Biochemist: Which surface does this 66-residue minibinder cover on the BT-3987-like N-terminal domain-containing protein from Alistipes?

The target is: MNMGKKFVLFLTFVCMAGFVACDGDGDADYGFGKIYMPQAMQSGGLNNSYTVPSGDGEYTYNFRVTDSHVKAILGVTRSGKLSDAKGFSVSIYTSDAETAAAVSQFGGEAMPSDFYEPLPQSVTVPSGQAGEVFYLEIPRSTLSDPAHAGKKYVLAVGISNPSAYELAETGTVTAVIVDVDALNDIVKTL

The starting binder is: SKEEYRAMKKEMIRMSKEILKDKNLSPFARLMTLRFLKMLQNSKLDYMSPDAQMVMGDLIQVLAQE

A model of the two together, with the target as the first chain:
Amino acid sequence: MNMGKKFVLFLTFVCMAGFVACDGDGDADYGFGKIYMPQAMQSGGLNNSYTVPSGDGEYTYNFRVTDSHVKAILGVTRSGKLSDAKGFSVSIYTSDAETAAAVSQFGGEAMPSDFYEPLPQSVTVPSGQAGEVFYLEIPRSTLSDPAHAGKKYVLAVGISNPSAYELAETGTVTAVIVDVDALNDIVKTL
Amino acid sequence: SKEEYRAMKKEMIRMSKEILKDKNLSPFARLMTLRFLKMLQNSKLDYMSPDAQMVMGDLIQVLAQE
Repeated sequence: MNMGKKFVLFLTFVCMAGFVACDGDGDADYGFGKIYMPQAMQSGGLNNSYTVPSGDGEYTYNFRVTDSHVKAILGVTRSGKLSDAKGFSVSIYTSDAETAAAVSQFGGEAMPSDFYEPLPQSVTVPSGQAGEVFYLEIPRSTLSDPAHAGKKYVLAVGISNPSAYELAETGTVTAVIVDVDALNDIVKTL
Repeated sequence: SKEEYRAMKKEMIRMSKEILKDKNLSPFARLMTLRFLKMLQNSKLDYMSPDAQMVMGDLIQVLAQE
């Protein structure tokens, strides 16, 4: 908690200094009022791949484990000031074409449709909130089934049809890559 | 300067790793922090790009609500 406040203060200092140095104007609102998926943001030379599992310990894993499921954490956010933030919703979609493109770019194979629970049809971010999470849920019995051993499954998960604001030009499709063996190895130790 | 930014970047990376140790960090805040950390670690720039500034601004607001 104390570290969190120090980090916010430090980031604010860096933001102001970096913002002024780049644009010559210190009076900027944060961001552009665009909707994106944080895990798909391509800034800094990153691509939109999102490997599960990721992280090096219980605190940093990009998934959660329940008695029945493993839940990969995905998100939707809007850039810009929260003080006047309207609520909004987006549709969640998958696309065979985008999945195939992600397989071509990153390897692996298309995630079977019976490997995961249906994604939510939409995500709503309440007014005053920056964003919200949703989950790609994999039944533990499915994940541990020997039929999937050794597989790297790819699923392109996108957002569309915002009820307010606009989508960002990039970062609206996440190429989720599940490394089945790596995920099972971690899950069995939890 | 370049040296000043490099020092700030190292500290941002260190502090990002530290707050990720907080088990009470919300899943959304964790997702944002992890992406910010990856972006910093991957970047070879000696300044903060406009996209990075946007992500950092958003992260500040998210963490402030924690």

Structural biologist: Its three helices cover the target's hydrophobic N-terminal helix and an adjoining surface of strands, loops and a short helix. All structures and outcomes here are computed predictions, unconfirmed by experiment.

Biochemist: Would the binder variant with Tyr47Glu and Leu63Met outcompete the start?

Structural biologist: Plausibly not; they look evenly matched in the predictions, so the start remains the running best. Loop position 47 has no steady target contact either way, and in helix 3 methionine rests against target Phe7 as leucine does.

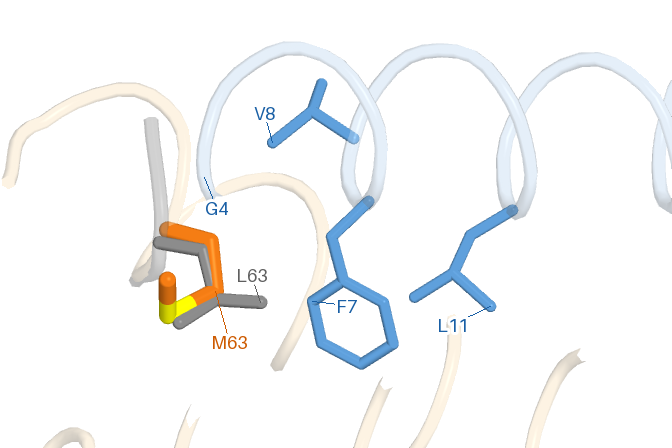
Leu63Met, with the old side chain gray, the new one orange, and target Gly4, Phe7, Val8 and Leu11 blue. Dashes in these pictures mark polar contacts in a single prediction; a bond that most other predictions lack is treated as absent in the text.

Biochemist: Should Glu4Arg with Ile60Ala be considered a gain-of-binding variant?

Structural biologist: Yes, it gains predicted binding and becomes the running best. Position 4 in helix 1 has no lasting contact before or after. In helix 3, the smaller alanine still meets target Leu11, while binder Lys38 picks up target Leu46. Neither replacement can take sole credit.

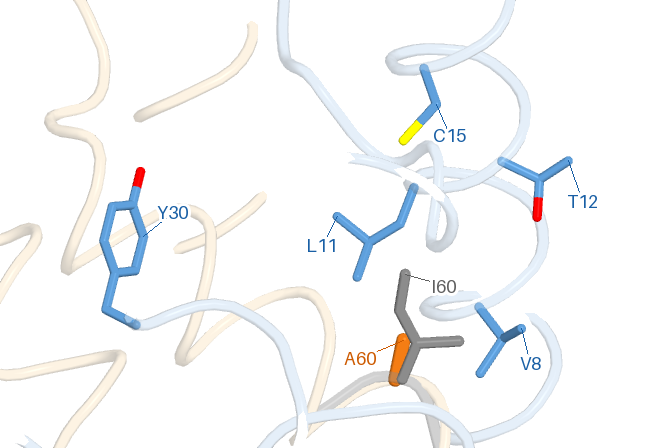
Ile60Ala with target Val8, Leu11 and Cys15.

Biochemist: True or false: with Leu31Ser, the binder no longer binds as well as the running best.

Structural biologist: True, it is predicted to bind less well. This helix 2 leucine lies against target Ile73 and Leu74, whereas serine only grazes target Gln39, Ile73 and Val133. A hydroxyl probably suits this largely nonpolar patch poorly.

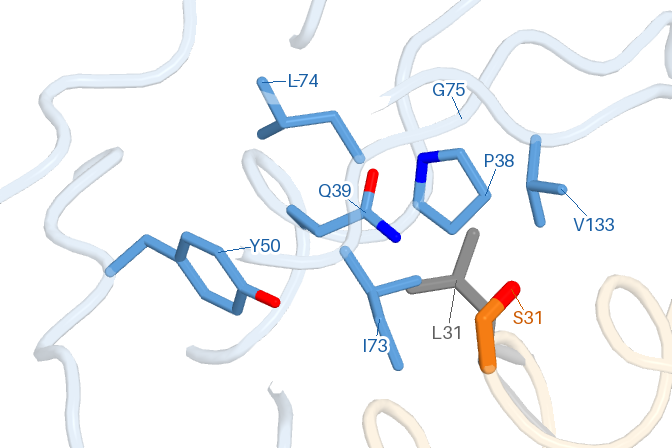
Leu31Ser with target Gln39, Ile73, Leu74 and Val133.

Biochemist: Could Asp51Tyr with Gln53Ala weaken the interaction?

Structural biologist: Yes, weaker binding is expected. These helix 3 positions keep their respective target partners, Met41 and Val20, and tyrosine adds target Gly44. Binder Lys38 and Asn42 both lose target Leu46, which may contribute, but the trial cannot separate the replacements.

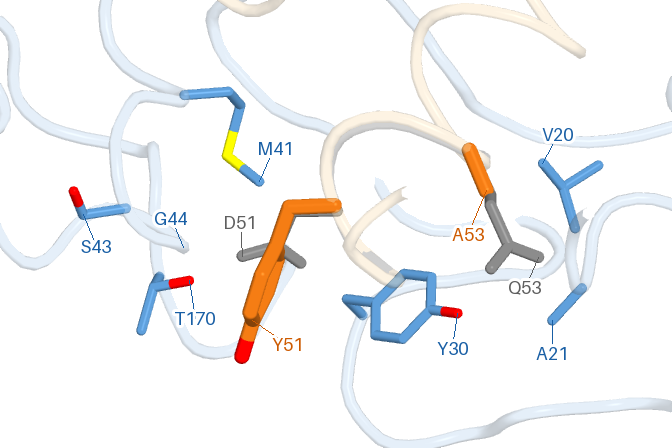
Asp51Tyr and Gln53Ala with target Val20, Met41 and Gly44.

Biochemist: Would Leu20Met with Leu31Gln outcompete the running best?

Structural biologist: No, it is predicted to lose by a wide margin. Methionine in helix 1 firms up a faint contact with target Thr60, while glutamine keeps target Ile73 but loses Leu74. Polarity at binder position 31 is again a suspect, though Leu20Met may share the blame.

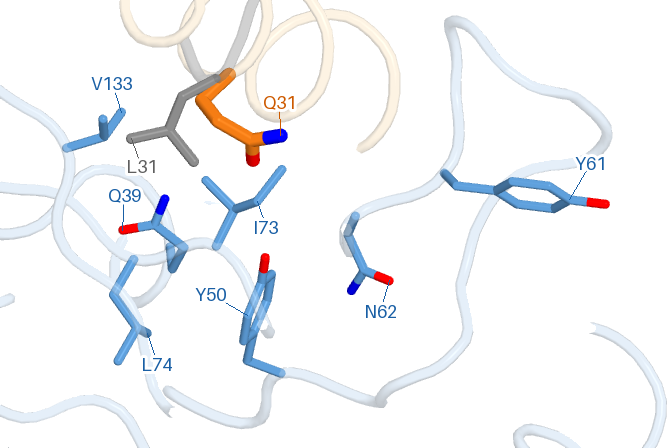
Leu31Gln with target Ile73, Leu74 and Val133.

Biochemist: Does Leu31Ala count as a gain-of-binding variant?

Structural biologist: No, the modelled effect is neutral, so leucine stays. Like serine, alanine gives up close packing and just brushes target Gln39, Ile73 and Val133. Since alanine gets away with this, serine's penalty seems to come from polarity more than size.

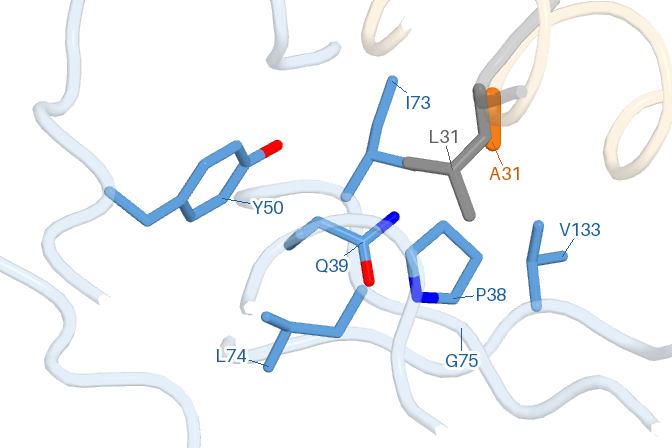
Leu31Ala with target Gln39, Ile73, Leu74 and Val133.

Biochemist: True or false: with Arg4Tyr and Met12Tyr, the binder falls behind the running best.

Structural biologist: True, its computed binding is weaker. Both sit in helix 1: Tyr4 newly reaches target Phe19, and Tyr12 adds target Phe7 to methionine's partners, Phe10 and Leu11. Binder Met54 loses target Tyr30, but the contacts offer no clear explanation.

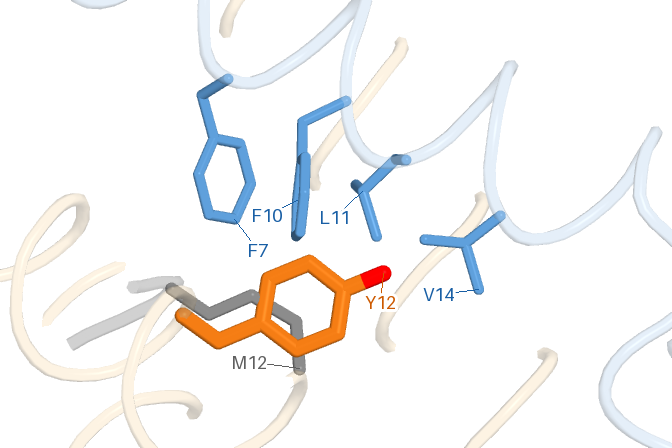
Met12Tyr with target Phe7, Phe10, Leu11 and Val14.

Biochemist: Could Met15Glu weaken the interaction?

Structural biologist: Unlikely; it is predicted to stay similar, and methionine is retained. This helix 1 position goes from touching target Phe7 and Phe10 to Phe7 alone. Perhaps glutamate's methylenes supply enough packing while its charge faces water.

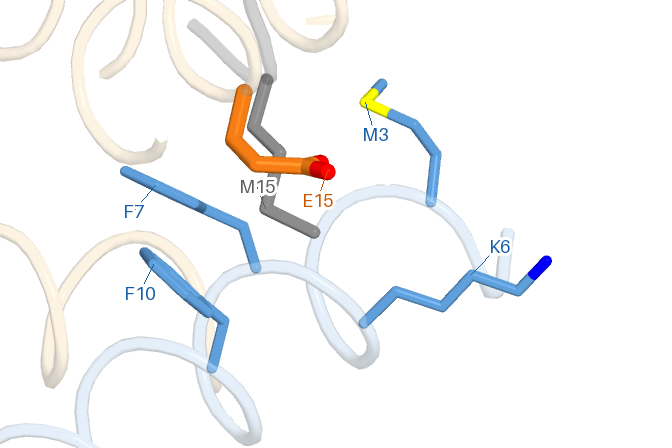
Met15Glu with target Met3, Lys6, Phe7 and Phe10.

Biochemist: Would Phe28Arg outcompete the running best?

Structural biologist: No, it is expected to bind far less well. Early in helix 2, the phenylalanine ring nestles against target Thr77 and the stretch from Ala130 to Val133. Arginine trades all that for target Gln129, suggesting that a flexible, charged chain cannot stand in for the ring.

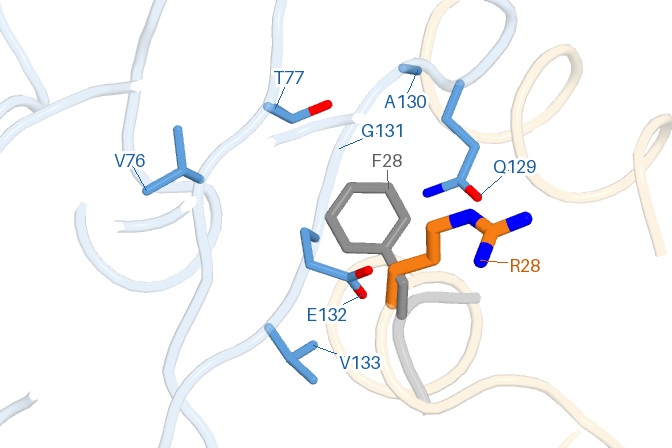
Phe28Arg with target Thr77 and Gln129 through Val133.

Biochemist: Should Phe36Val be considered a gain-of-binding variant?

Structural biologist: No, predicted binding is about level, and phenylalanine stays. In helix 2 it only skims target Phe7, and valine makes no steady contact, so there is apparently little to lose.

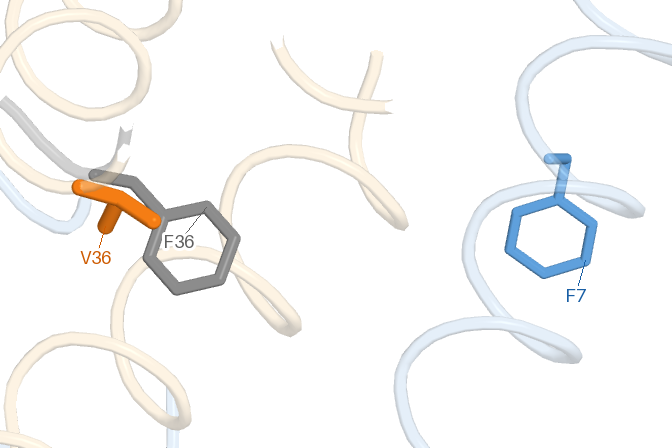
Phe36Val with target Phe7.

Biochemist: True or false: with Phe28His, the binder no longer binds as well as the running best.

Structural biologist: False; it is predicted to bind better and becomes the running best. Histidine loses target Val133 but still lies against Thr77, Ala130, Gly131 and Glu132, adding hydrogen bonds to target Thr77 and the Val76 backbone. It seems to preserve a ring's fit while satisfying polar groups that phenylalanine cannot.

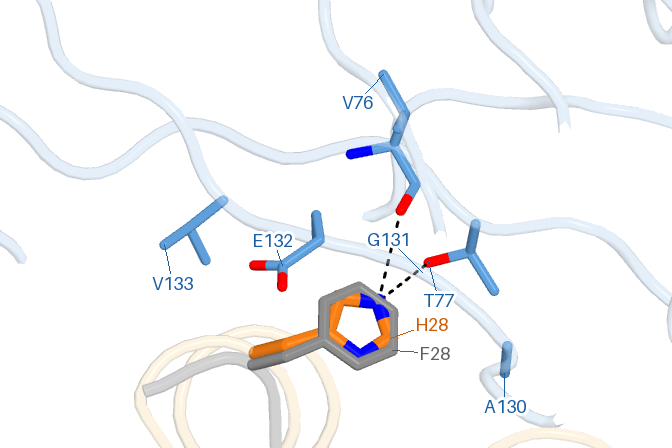
Phe28His with target Val76, Thr77 and Ala130 through Val133.

Biochemist: Could Ser16Leu with Gln65Arg weaken the interaction?

Structural biologist: Unlikely; modelled binding is similar, and neither is carried forward. In helix 1, leucine drops serine's marginal contact with target Phe7. At the end of helix 3, arginine, like glutamine, leans on target Leu82 and hydrogen-bonds to the target's Gly128 backbone.

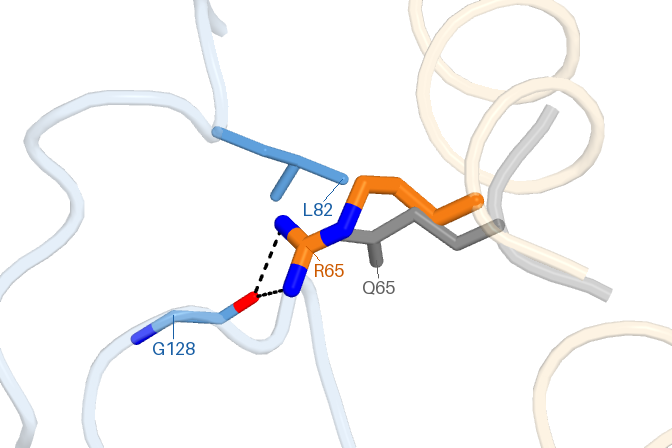
Gln65Arg with target Leu82 and Gly128.

Biochemist: Would Lys21Asn outcompete the running best?

Structural biologist: Plausibly not; the predictions put them level, so lysine stays. Late in helix 1, either side chain makes only glancing contact with target Tyr59, and other contacts are unchanged.

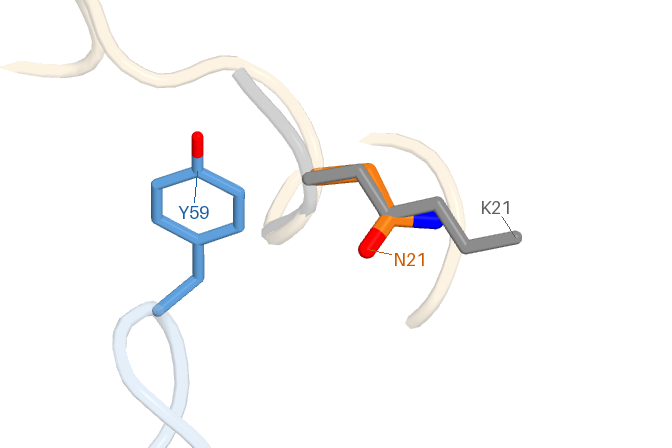
Lys21Asn with target Tyr59.

Biochemist: Is Arg35Thr a gain-of-binding variant?

Structural biologist: Yes, it gains computed binding and is the new running best. In helix 2, arginine hydrogen-bonds to the backbone of target Pro38, Gln39, Met41 and Asn47; threonine simply sits against target Pro38 and Gln42. The binder shifts, bringing its Met15, Ser16 and Leu31 against target Met3, Phe7 and Ile73, respectively. The shorter side chain may allow a better overall fit that outweighs the lost bonds.

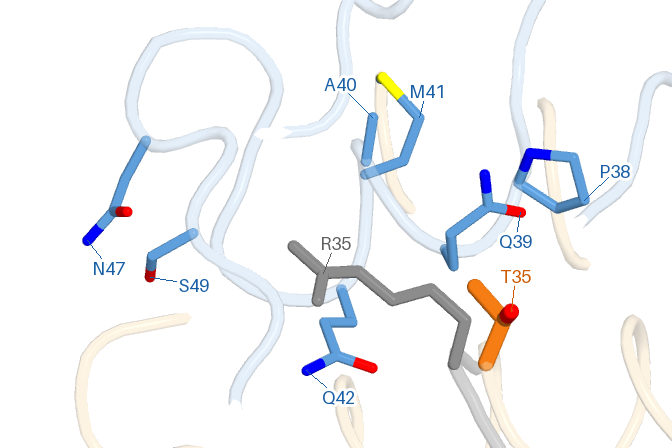
Arg35Thr with target Pro38, Gln39, Met41, Gln42 and Asn47.

Biochemist: True or false: with Leu34Val, the binder no longer matches the running best.

Structural biologist: False; it is expected to bind about as well, though leucine is kept. Packing from helix 2 onto target Thr60 fades to a light touch on Tyr59 and Thr60. Binder Arg30 regains a hydrogen bond to the target's Tyr59 backbone, possibly compensating.

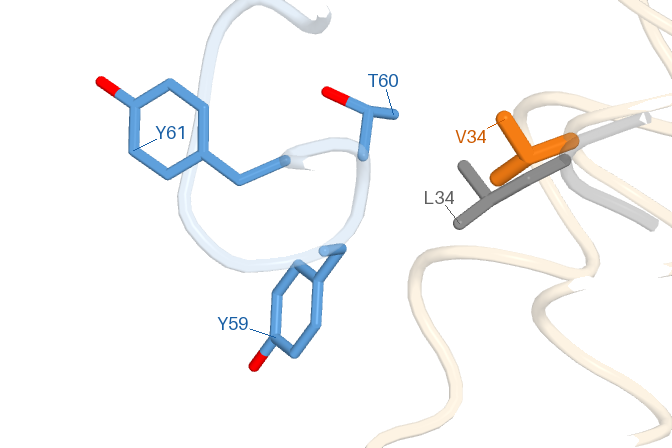
Leu34Val with target Tyr59, Thr60 and Tyr61.

Biochemist: Could Val62Trp weaken the interaction?

Structural biologist: Yes, the prediction is weaker binding. Valine in helix 3 hardly reaches target Leu82 and Ala130, while tryptophan presses against target Gln129 and Ala130. Binder Ser16, Leu45 and Asp51 lose contacts elsewhere, so the bulky ring may disturb the wider fit.

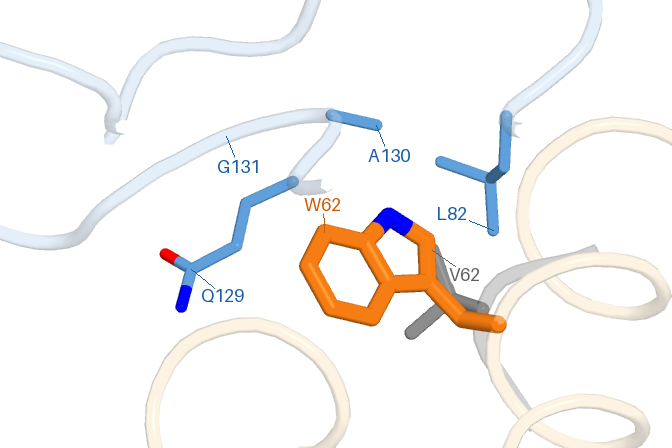
Val62Trp with target Leu82, Gln129 and Ala130.

Biochemist: Would Lys21Arg outcompete the running best?

Structural biologist: Plausibly not; their predicted binding is evenly matched, and lysine remains. Both long, positive side chains lie against target Tyr59. A salt bridge appears between binder Lys17 and target Asp56, but some packing is lost elsewhere.

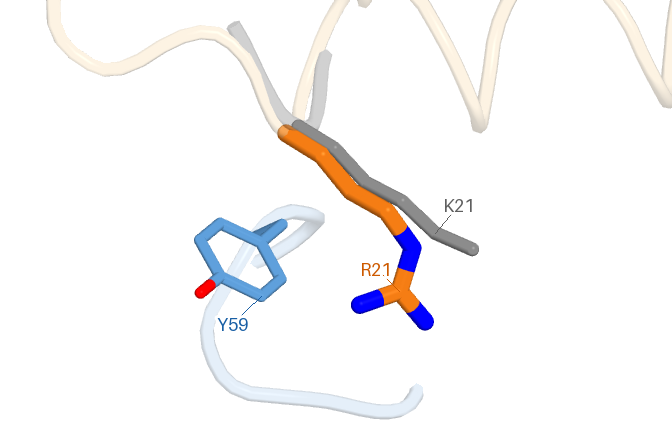
Lys21Arg with target Tyr59.

Biochemist: Which design ranks best overall?

Structural biologist: The one carrying Glu4Arg, Phe28His, Arg35Thr and Ile60Ala. It is predicted to bind far better than the start, with a confidently modelled interface.

Its sequence is: SKERYRAMKKEMIRMSKEILKDKNLSPHARLMTLTFLKMLQNSKLDYMSPDAQMVMGDLAQVLAQE

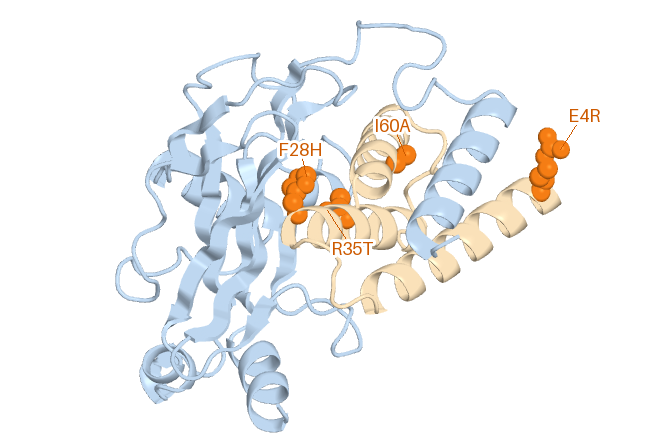
The final complex, with the target pale blue, the binder pale orange and side chains that differ from the start as orange spheres.

Biochemist: What does this target want from a binder?

Structural biologist: The favored design lays nonpolar side chains, including Met8, Met12, Ile19, Met56, Ala60 and Leu63, along the target's N-terminal helix. Its Asp58, Gln61 and Gln65 add hydrogen bonds to target Tyr36 and nearby loop backbones.

The clearest preferences lie in binder helix 2. The predictions favor a hydrogen-bonding ring, histidine, at 28, a nonpolar side chain such as leucine or alanine at 31, and compact threonine over arginine at 35. Positions 15, 21, 34 and 36 tolerate the replacements tried. The predictions argue against arginine at 28, polar residues at 31 and tryptophan at 62, and against the pairs Arg4Tyr with Met12Tyr and Asp51Tyr with Gln53Ala, even though their added rings make new contacts.